Substitutions in an antibody Fv against a Brachyspira hampsonii DUF2262 domain-containing protein

The target was a DUF2262 domain-containing protein from Brachyspira hampsonii: MNIKKTVTDFLIDKQCLELAQEWVITNEQIDENTYKNQSGELITIPIKEEDFFNAIYIDTILIDFDEDETRPDTTLHILFEPDYFKHHSLIIYIDGERNIEYGDIAG

The starting Fv, numbered sequentially along each chain, was: VH: QVQLVQSGAEVKKPGSSVKVSCKASGYTRHVYFSHWVRQAPGQGLEWMGWIDTYTGKTQYNEKFKGRVTITADKSTSTAYMELSSLRSEDTAVYYCAREGKTTQYWGQGTTVTVSS VL: DIQMTQSPSSLSASVGDRVTITCKASQNVLKMVAWYQQKPGKAPKSLISSYNKLYSGVPSRFSGSGSGTDFTLTISSLQPEDFATYFCQQTFDLDQTFGQGTKVEIK

Predicted structure:
Amino acid sequence: MNIKKTVTDFLIDKQCLELAQEWVITNEQIDENTYKNQSGELITIPIKEEDFFNAIYIDTILIDFDEDETRPDTTLHILFEPDYFKHHSLIIYIDGERNIEYGDIAG
Amino acid sequence: QVQLVQSGAEVKKPGSSVKVSCKASGYTRHVYFSHWVRQAPGQGLEWMGWIDTYTGKTQYNEKFKGRVTITADKSTSTAYMELSSLRSEDTAVYYCAREGKTTQYWGQGTTVTVSS
Amino acid sequence: DIQMTQSPSSLSASVGDRVTITCKASQNVLKMVAWYQQKPGKAPKSLISSYNKLYSGVPSRFSGSGSGTDFTLTISSLQPEDFATYFCQQTFDLDQTFGQGTKVEIK
Repeated sequence: MNIKKTVTDFLIDKQCLELAQEWVITNEQIDENTYKNQSGELITIPIKEEDFFNAIYIDTILIDFDEDETRPDTTLHILFEPDYFKHHSLIIYIDGERNIEYGDIAG
Repeated sequence: QVQLVQSGAEVKKPGSSVKVSCKASGYTRHVYFSHWVRQAPGQGLEWMGWIDTYTGKTQYNEKFKGRVTITADKSTSTAYMELSSLRSEDTAVYYCAREGKTTQYWGQGTTVTVSS
Repeated sequence: DIQMTQSPSSLSASVGDRVTITCKASQNVLKMVAWYQQKPGKAPKSLISSYNKLYSGVPSRFSGSGSGTDFTLTISSLQPEDFATYFCQQTFDLDQTFGQGTKVEIK
């Protein structure tokens, strides 16, 4: 299983691609559909699903083992390159029952 | 279940530096970011910066013009904030706060007094 | 910097009252607003993140709402322990900023 694709599909299902576009348009506008983020990277809207997939990387994986011998809780910090969210991370939680939830924008 | 304990009060001369510590005690689950916030006497809150304690990435408030440095020692679960070139207007209570999954934890505050 | 302006700067209320505190951002902050409670001589207490998400352990009488530049903290039925100073914060920009505070006093 490709974890990056699973995360991408989950975030798209939670409308995070649309959220990313909402954040991107707060940056400096270069032309009709192109924005420049804080790092000088250019982002064209609308963001295509393949662009969203290619931009995602899992910055941090935090695994918490419970002494009760259950499946561990996992927290993923998701970042983007190019950066859509002004250096904020998207947070995903995976509980010991394999339920996946979108947590918040953090940072 | 998580406690943040900060170092004790400090009295400093202008032009010197102060380094405040913030140690997490108890087992910390899902603690990701350590923030520093200060409050001058009778005033509101002022955000100073944060550190991601796992990656070491930092973000600083531009107001401090490179006078602030935030670090973390993962082996001791301690974050530090150092403020240099102190001025009388830096007199404040300095708080650390750490972001957990369902709540934020706050240290008790460290009073820093800058006077000649 | 994004300025956060709170209204009112202070108010007097009785136990059981509905209390509304507003916070106006100088520009759109994409709902990246947090709310804090602080009692004299104590550290702040985090109430709300992302404009309307209550932290665990925060009583349900607290709620947040708003969009764009205008955000509101509401206490539906004021309790004796709620007399405190309340702060909003925008966490959208790289330079995060707080409002000046709203003191809630017993009438």

All structures and effects on binding were computed rather than measured.

Heavy E99->V, in CDR-H3, was disfavored by the calculation. The glutamate had only grazed target A106, and valine made no lasting contact. Heavy H30 also lost its hydrogen bond to target T75, and heavy Y32 left target L62, so the cost may have been indirect. The starting Fv remained the working design.

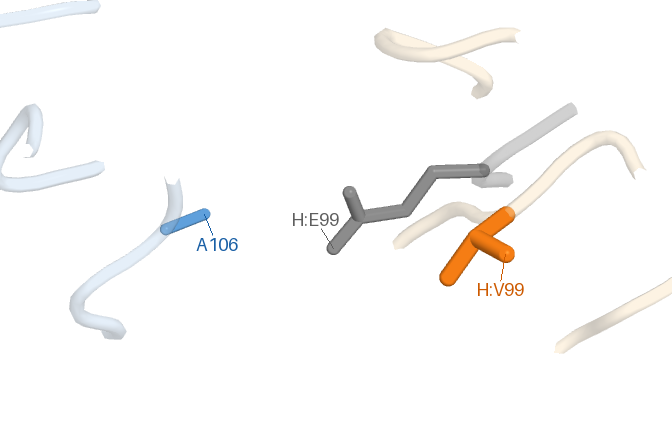
Heavy E99->V beside target A106, with the old side chain gray, the new one orange and target residues blue. In every panel, a dashed line is a polar contact in that particular model; the description keeps to bonds found in a majority of the models.

Heavy K101->D, also in CDR-H3, gave a poorer predicted binder and was dropped. Both side chains lay against target Y93, while the bond from heavy H30 to target T75 again disappeared. Reversing a positive charge may have been costly against this acidic target.

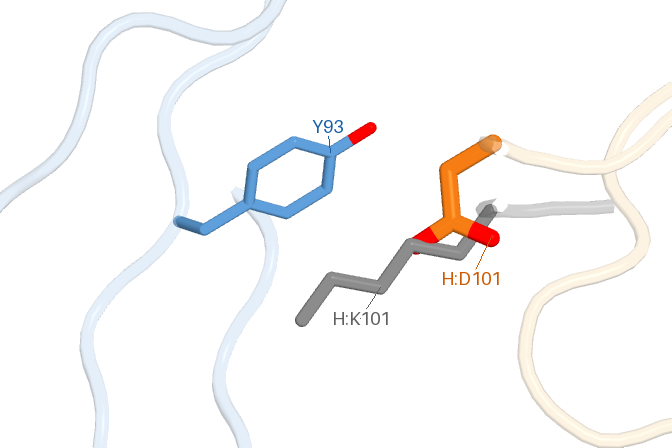
Heavy K101->D with target Y93.

Heavy Q59->F, in CDR-H2, was predicted to be harmless but no improvement. The ring rested on target H87, which glutamine had merely brushed. Losses elsewhere, including the hydrogen bond from light Q96 to the backbone of target G107, may have offset this. Glutamine stayed.

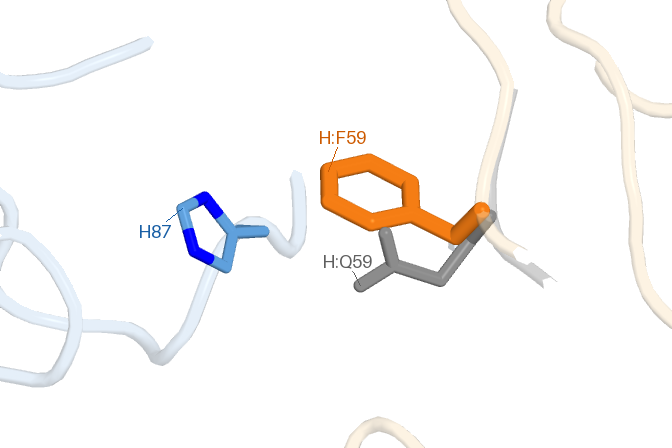
Heavy Q59->F with target H87.

Light F92->H, in CDR-L3, was computed to be favorable. Histidine kept phenylalanine's contacts with target W23, T26 and K86 and added a hydrogen bond to T26. A ring with polar nitrogens probably suited a site combining an aromatic surface with a hydroxyl group. This became the working design.

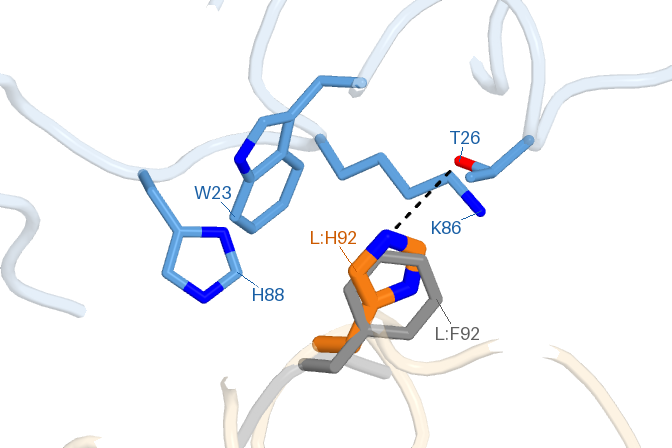
Light F92->H among target W23, T26, K86 and H88.

Heavy K101->S was predicted to be harmful and was not kept. Serine hydrogen-bonded to target Y93 instead of lying against it, and heavy K57 lost its salt bridge to target D59, though heavy R29 gained one to target D64. Together with the aspartate result, this suggested that lysine's length, positive charge or both mattered.

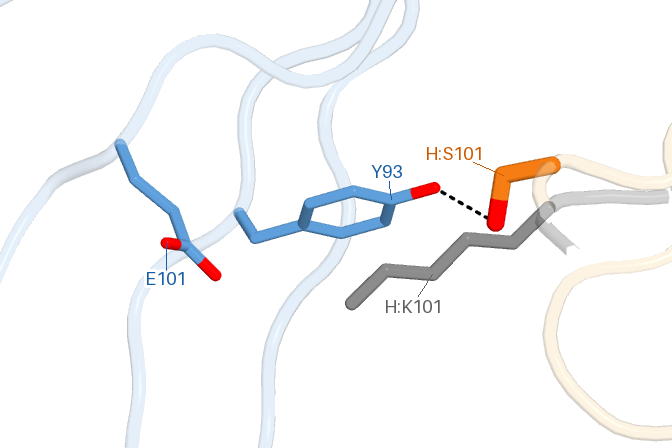
Heavy K101->S with target Y93 and E101.

Light D93->P, in CDR-L3, was strongly disfavored by the calculation and was discarded. The aspartate had formed a salt bridge with target K86. The variant could not be placed reliably on the target, so its contacts were unknown. Proline removes the charge and restricts the backbone, and either could have been responsible.

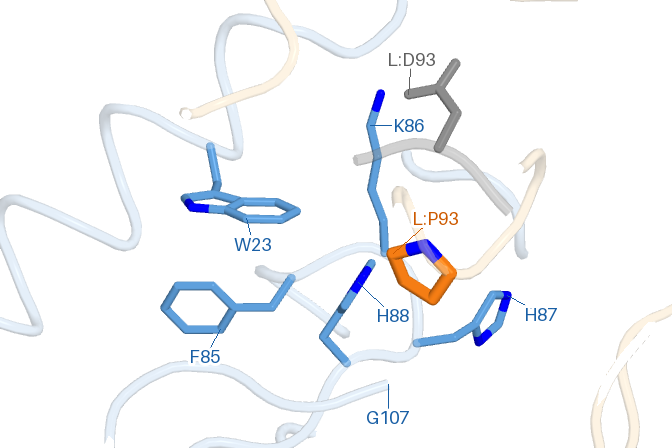
Light D93->P, laid onto the earlier design's pose, near target W23, F85, K86, H87, H88 and G107.

Heavy K57->R, in CDR-H2, gave a better predicted binder. Lysine's salt bridge to target D59 gave way to contact with target L79 and hydrogen bonds to target S89 and the backbone of H87. Heavy Q59 also gained a hydrogen bond to target H87. Arginine's reach and flat, donor-rich tip probably allowed these contacts, and it joined the working design.

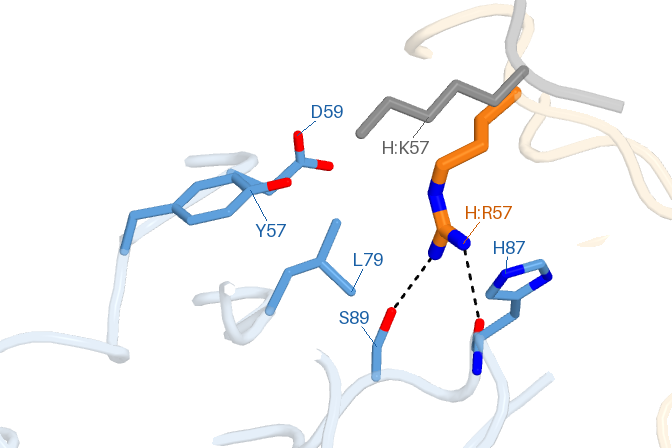
Heavy K57->R with target Y57, D59, L79, H87 and S89.

Light K31->Y, in CDR-L1, was computed to be neutral and was not adopted. Neither side chain engaged the target consistently. Heavy R29 lost its salt bridges to target D66 and E69, a distant change with no evident cost.

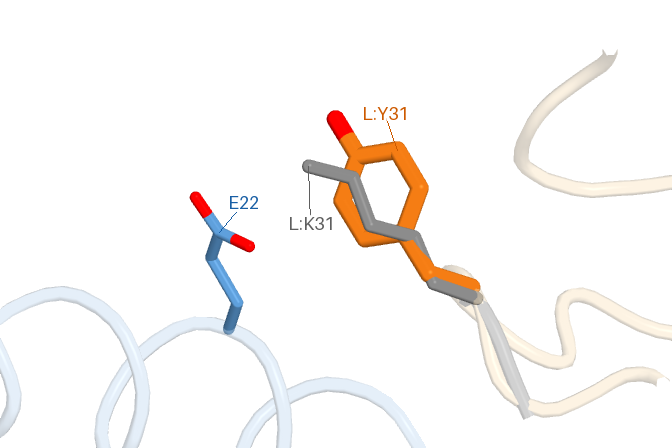
Light K31->Y near target E22.

Light L30->I, next door, was neither favored nor disfavored by the calculation. Isoleucine kept contact with target E22 and W23 but not T26, suggesting that this helical surface accepted either aliphatic shape. Leucine stayed.

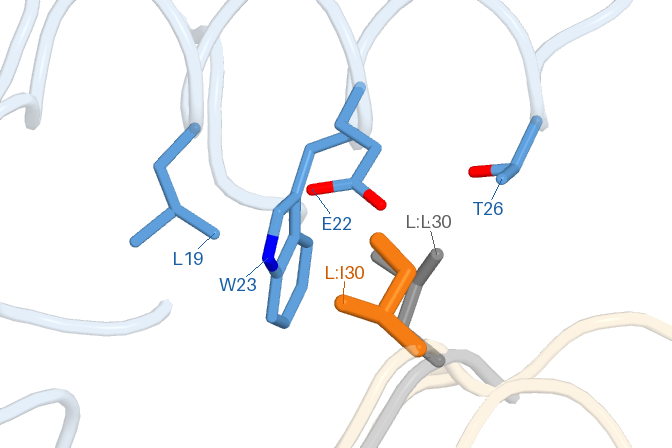
Light L30->I with target L19, E22, W23 and T26.

Heavy Y54->A and T55->N, made together in CDR-H2, were favored by the calculation. Alanine still touched target L62 despite losing the ring. Threonine had rested on target T60, whereas asparagine's amide hydrogen-bonded to both D59 and T60. Heavy D52 no longer sat close to the like charge of target D59 and bonded to target H77. In CDR-H1, heavy Y27 and Y32 switched their hydrogen bonds to target D66 and D64, respectively. Neither substitution could be credited alone, and both entered the working design.

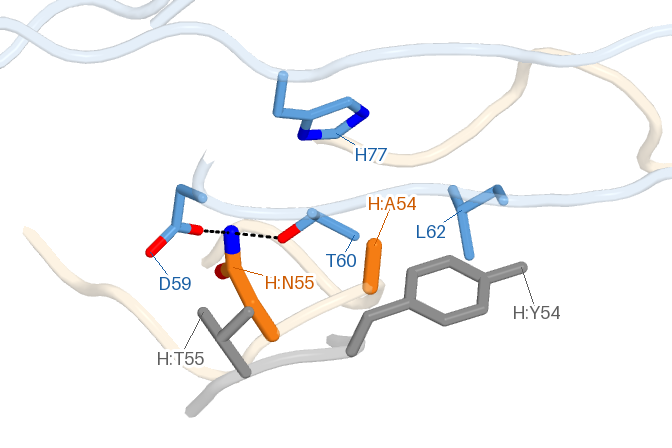
Heavy Y54->A and T55->N with target D59, T60, L62 and H77.

Heavy Y27->I with heavy N55->D left predicted binding about the same. Isoleucine lost tyrosine's hydrogen bond to target D66 and scarcely reached it. Aspartate lost asparagine's bonds and, along with heavy D52, brought negative charge close to target D59. These contacts did not explain the tolerance, which cautioned against crediting the previous gain to asparagine's bonds. The pair was not kept.

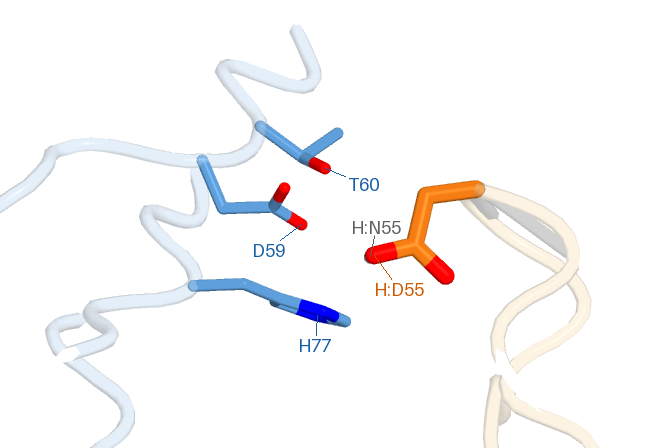
Heavy N55->D with target D59, T60 and H77.

Heavy R29->W with heavy F33->L, both in CDR-H1, was computed to be unfavorable. Arginine had formed salt bridges with target D66, E69 and D73, whereas tryptophan only lay against D64 and F65. Leucine kept phenylalanine's contacts with target A106 and G107, and nearby hydrogen bonds rearranged. Losing the positive charge at an acidic patch was a plausible cause, but the substitutions were not tested separately. Both were dropped.

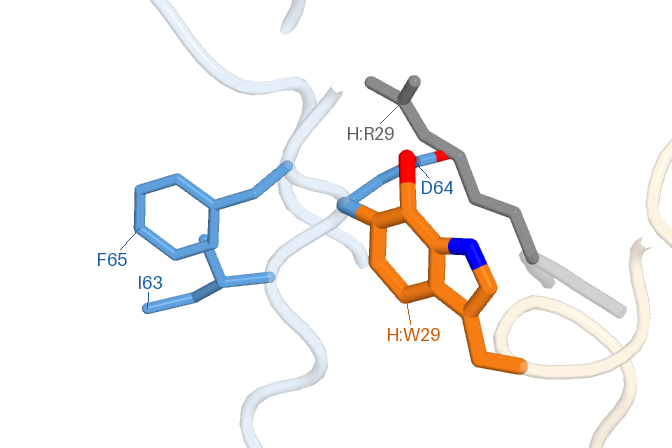
Heavy R29->W, with the old binder laid onto the new pose, beside target I63, D64 and F65.

Light L94->V, in CDR-L3, was predicted to be harmless. Valine retained contact with target Q38 and K86 and also touched H87, while heavy R57 lost a hydrogen bond to that histidine. The smaller aliphatic group seemed sufficient but offered no advantage, so leucine remained.

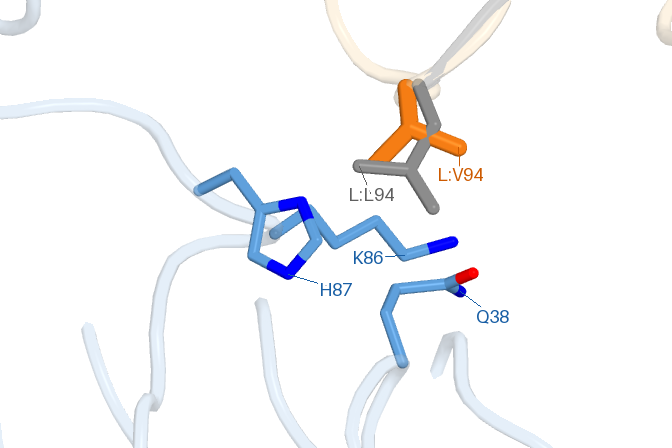
Light L94->V with target Q38, K86 and H87.

Light L30->I, retried on the current working design, was again computed to be neutral. As before, contact with target T26 went while E22 and W23 stayed covered. It was not carried forward.

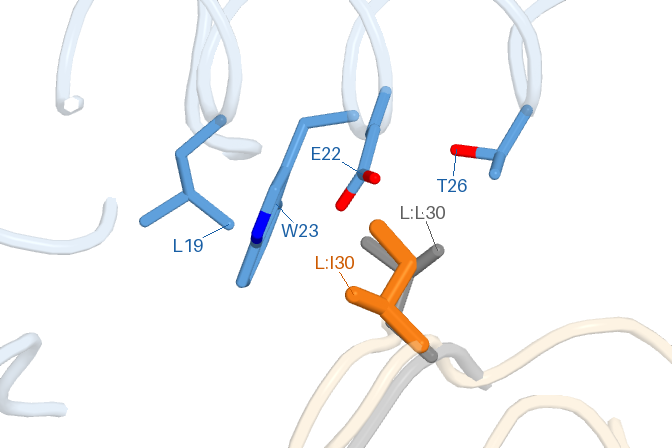
Light L30->I beside target L19, E22, W23 and T26.

Heavy F33->Y gave neither a better nor a poorer predicted binder. The ring stayed against target A106 and G107, and the new hydroxyl bonded to target S89. Losses elsewhere, including the bonds from heavy Y32 to target D64 and heavy R57 to target H87, may have cancelled any benefit. Phenylalanine was retained.

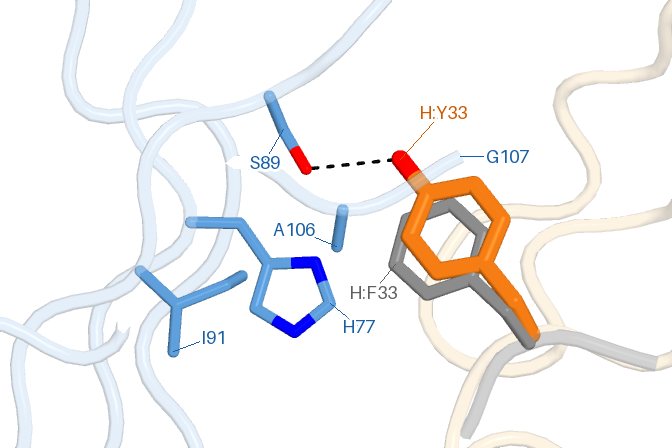
Heavy F33->Y with target H77, S89, I91, A106 and G107.

Heavy R29->K was predicted to be harmless, without a gain. Lysine kept the contact with target D64 and the salt bridges to D66 and D73, losing the one to E69. Either long, positive side chain apparently suited this patch. The working design kept arginine.

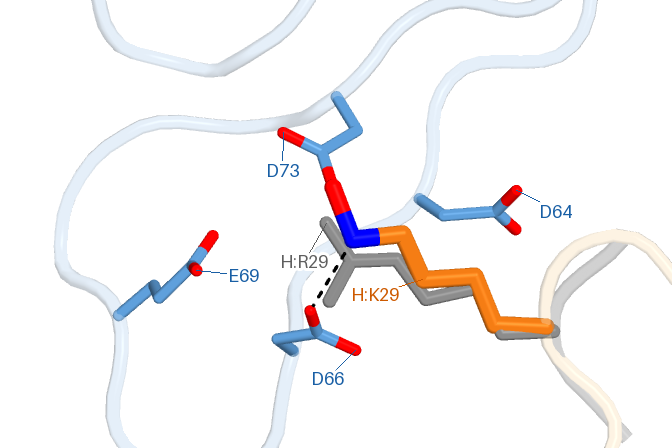
Heavy R29->K with target D64, D66, E69 and D73.

Light L30->A made no clear difference to the calculation and was not adopted. Alanine touched only target W23, giving up E22 and T26, while some heavy-chain contacts shifted. With the isoleucine results, this suggested that bulk here contributed little.

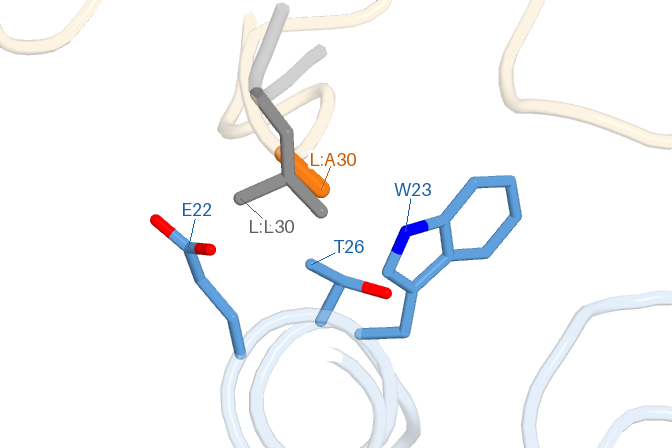
Light L30->A with target E22, W23 and T26.

The best design combined light F92->H with heavy Y54->A, T55->N and K57->R. It was a far better predicted binder than the starting Fv, and its interface was modelled with confidence.

Its sequence was: VH: QVQLVQSGAEVKKPGSSVKVSCKASGYTRHVYFSHWVRQAPGQGLEWMGWIDTANGRTQYNEKFKGRVTITADKSTSTAYMELSSLRSEDTAVYYCAREGKTTQYWGQGTTVTVSS VL: DIQMTQSPSSLSASVGDRVTITCKASQNVLKMVAWYQQKPGKAPKSLISSYNKLYSGVPSRFSGSGSGTDFTLTISSLQPEDFATYFCQQTHDLDQTFGQGTKVEIK

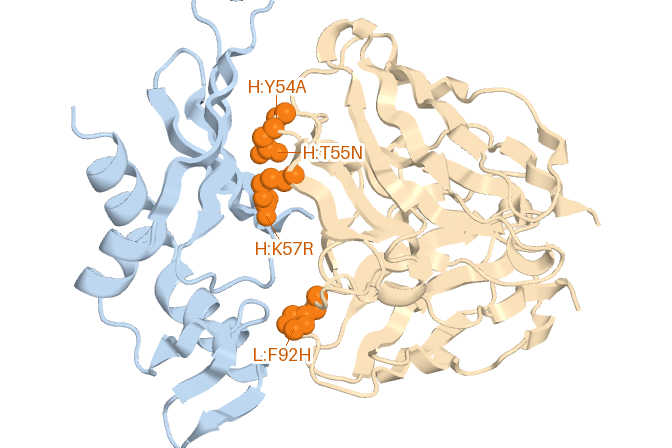
The whole final complex, with the target pale blue, the binder pale orange and side chains that differ from the start as orange spheres.

Against this target, the predictions favored side chains that combined close contact with hydrogen bonding: histidine at light 92 against target W23, T26 and K86, and arginine at heavy 57 reaching target L79, H87 and S89. They also favored small heavy A54 and polar N55, as a pair, over the strand bearing target D59, T60 and L62.

Charged residues carried much of the remaining modelled interface. Arginine or lysine at heavy 29 met the acidic patch around target D66 and D73, heavy K101 met target Y93 and E101, and light D93 paired with target K86. Other contacts were never tested directly, including heavy Y32 on target L62, T75 and H77, heavy W50 on target H87 and G107, light M32 on target W23 and I105, and light K53 with target D104.

The predictions tolerated the changes tried at light 30, 31 and 94, as well as tyrosine at heavy 33 and phenylalanine at heavy 59, so an added contact alone did not ensure a gain. They argued against valine at heavy 99, aspartate or serine at heavy 101, heavy W29 combined with L33 and, most strongly, proline at light 93.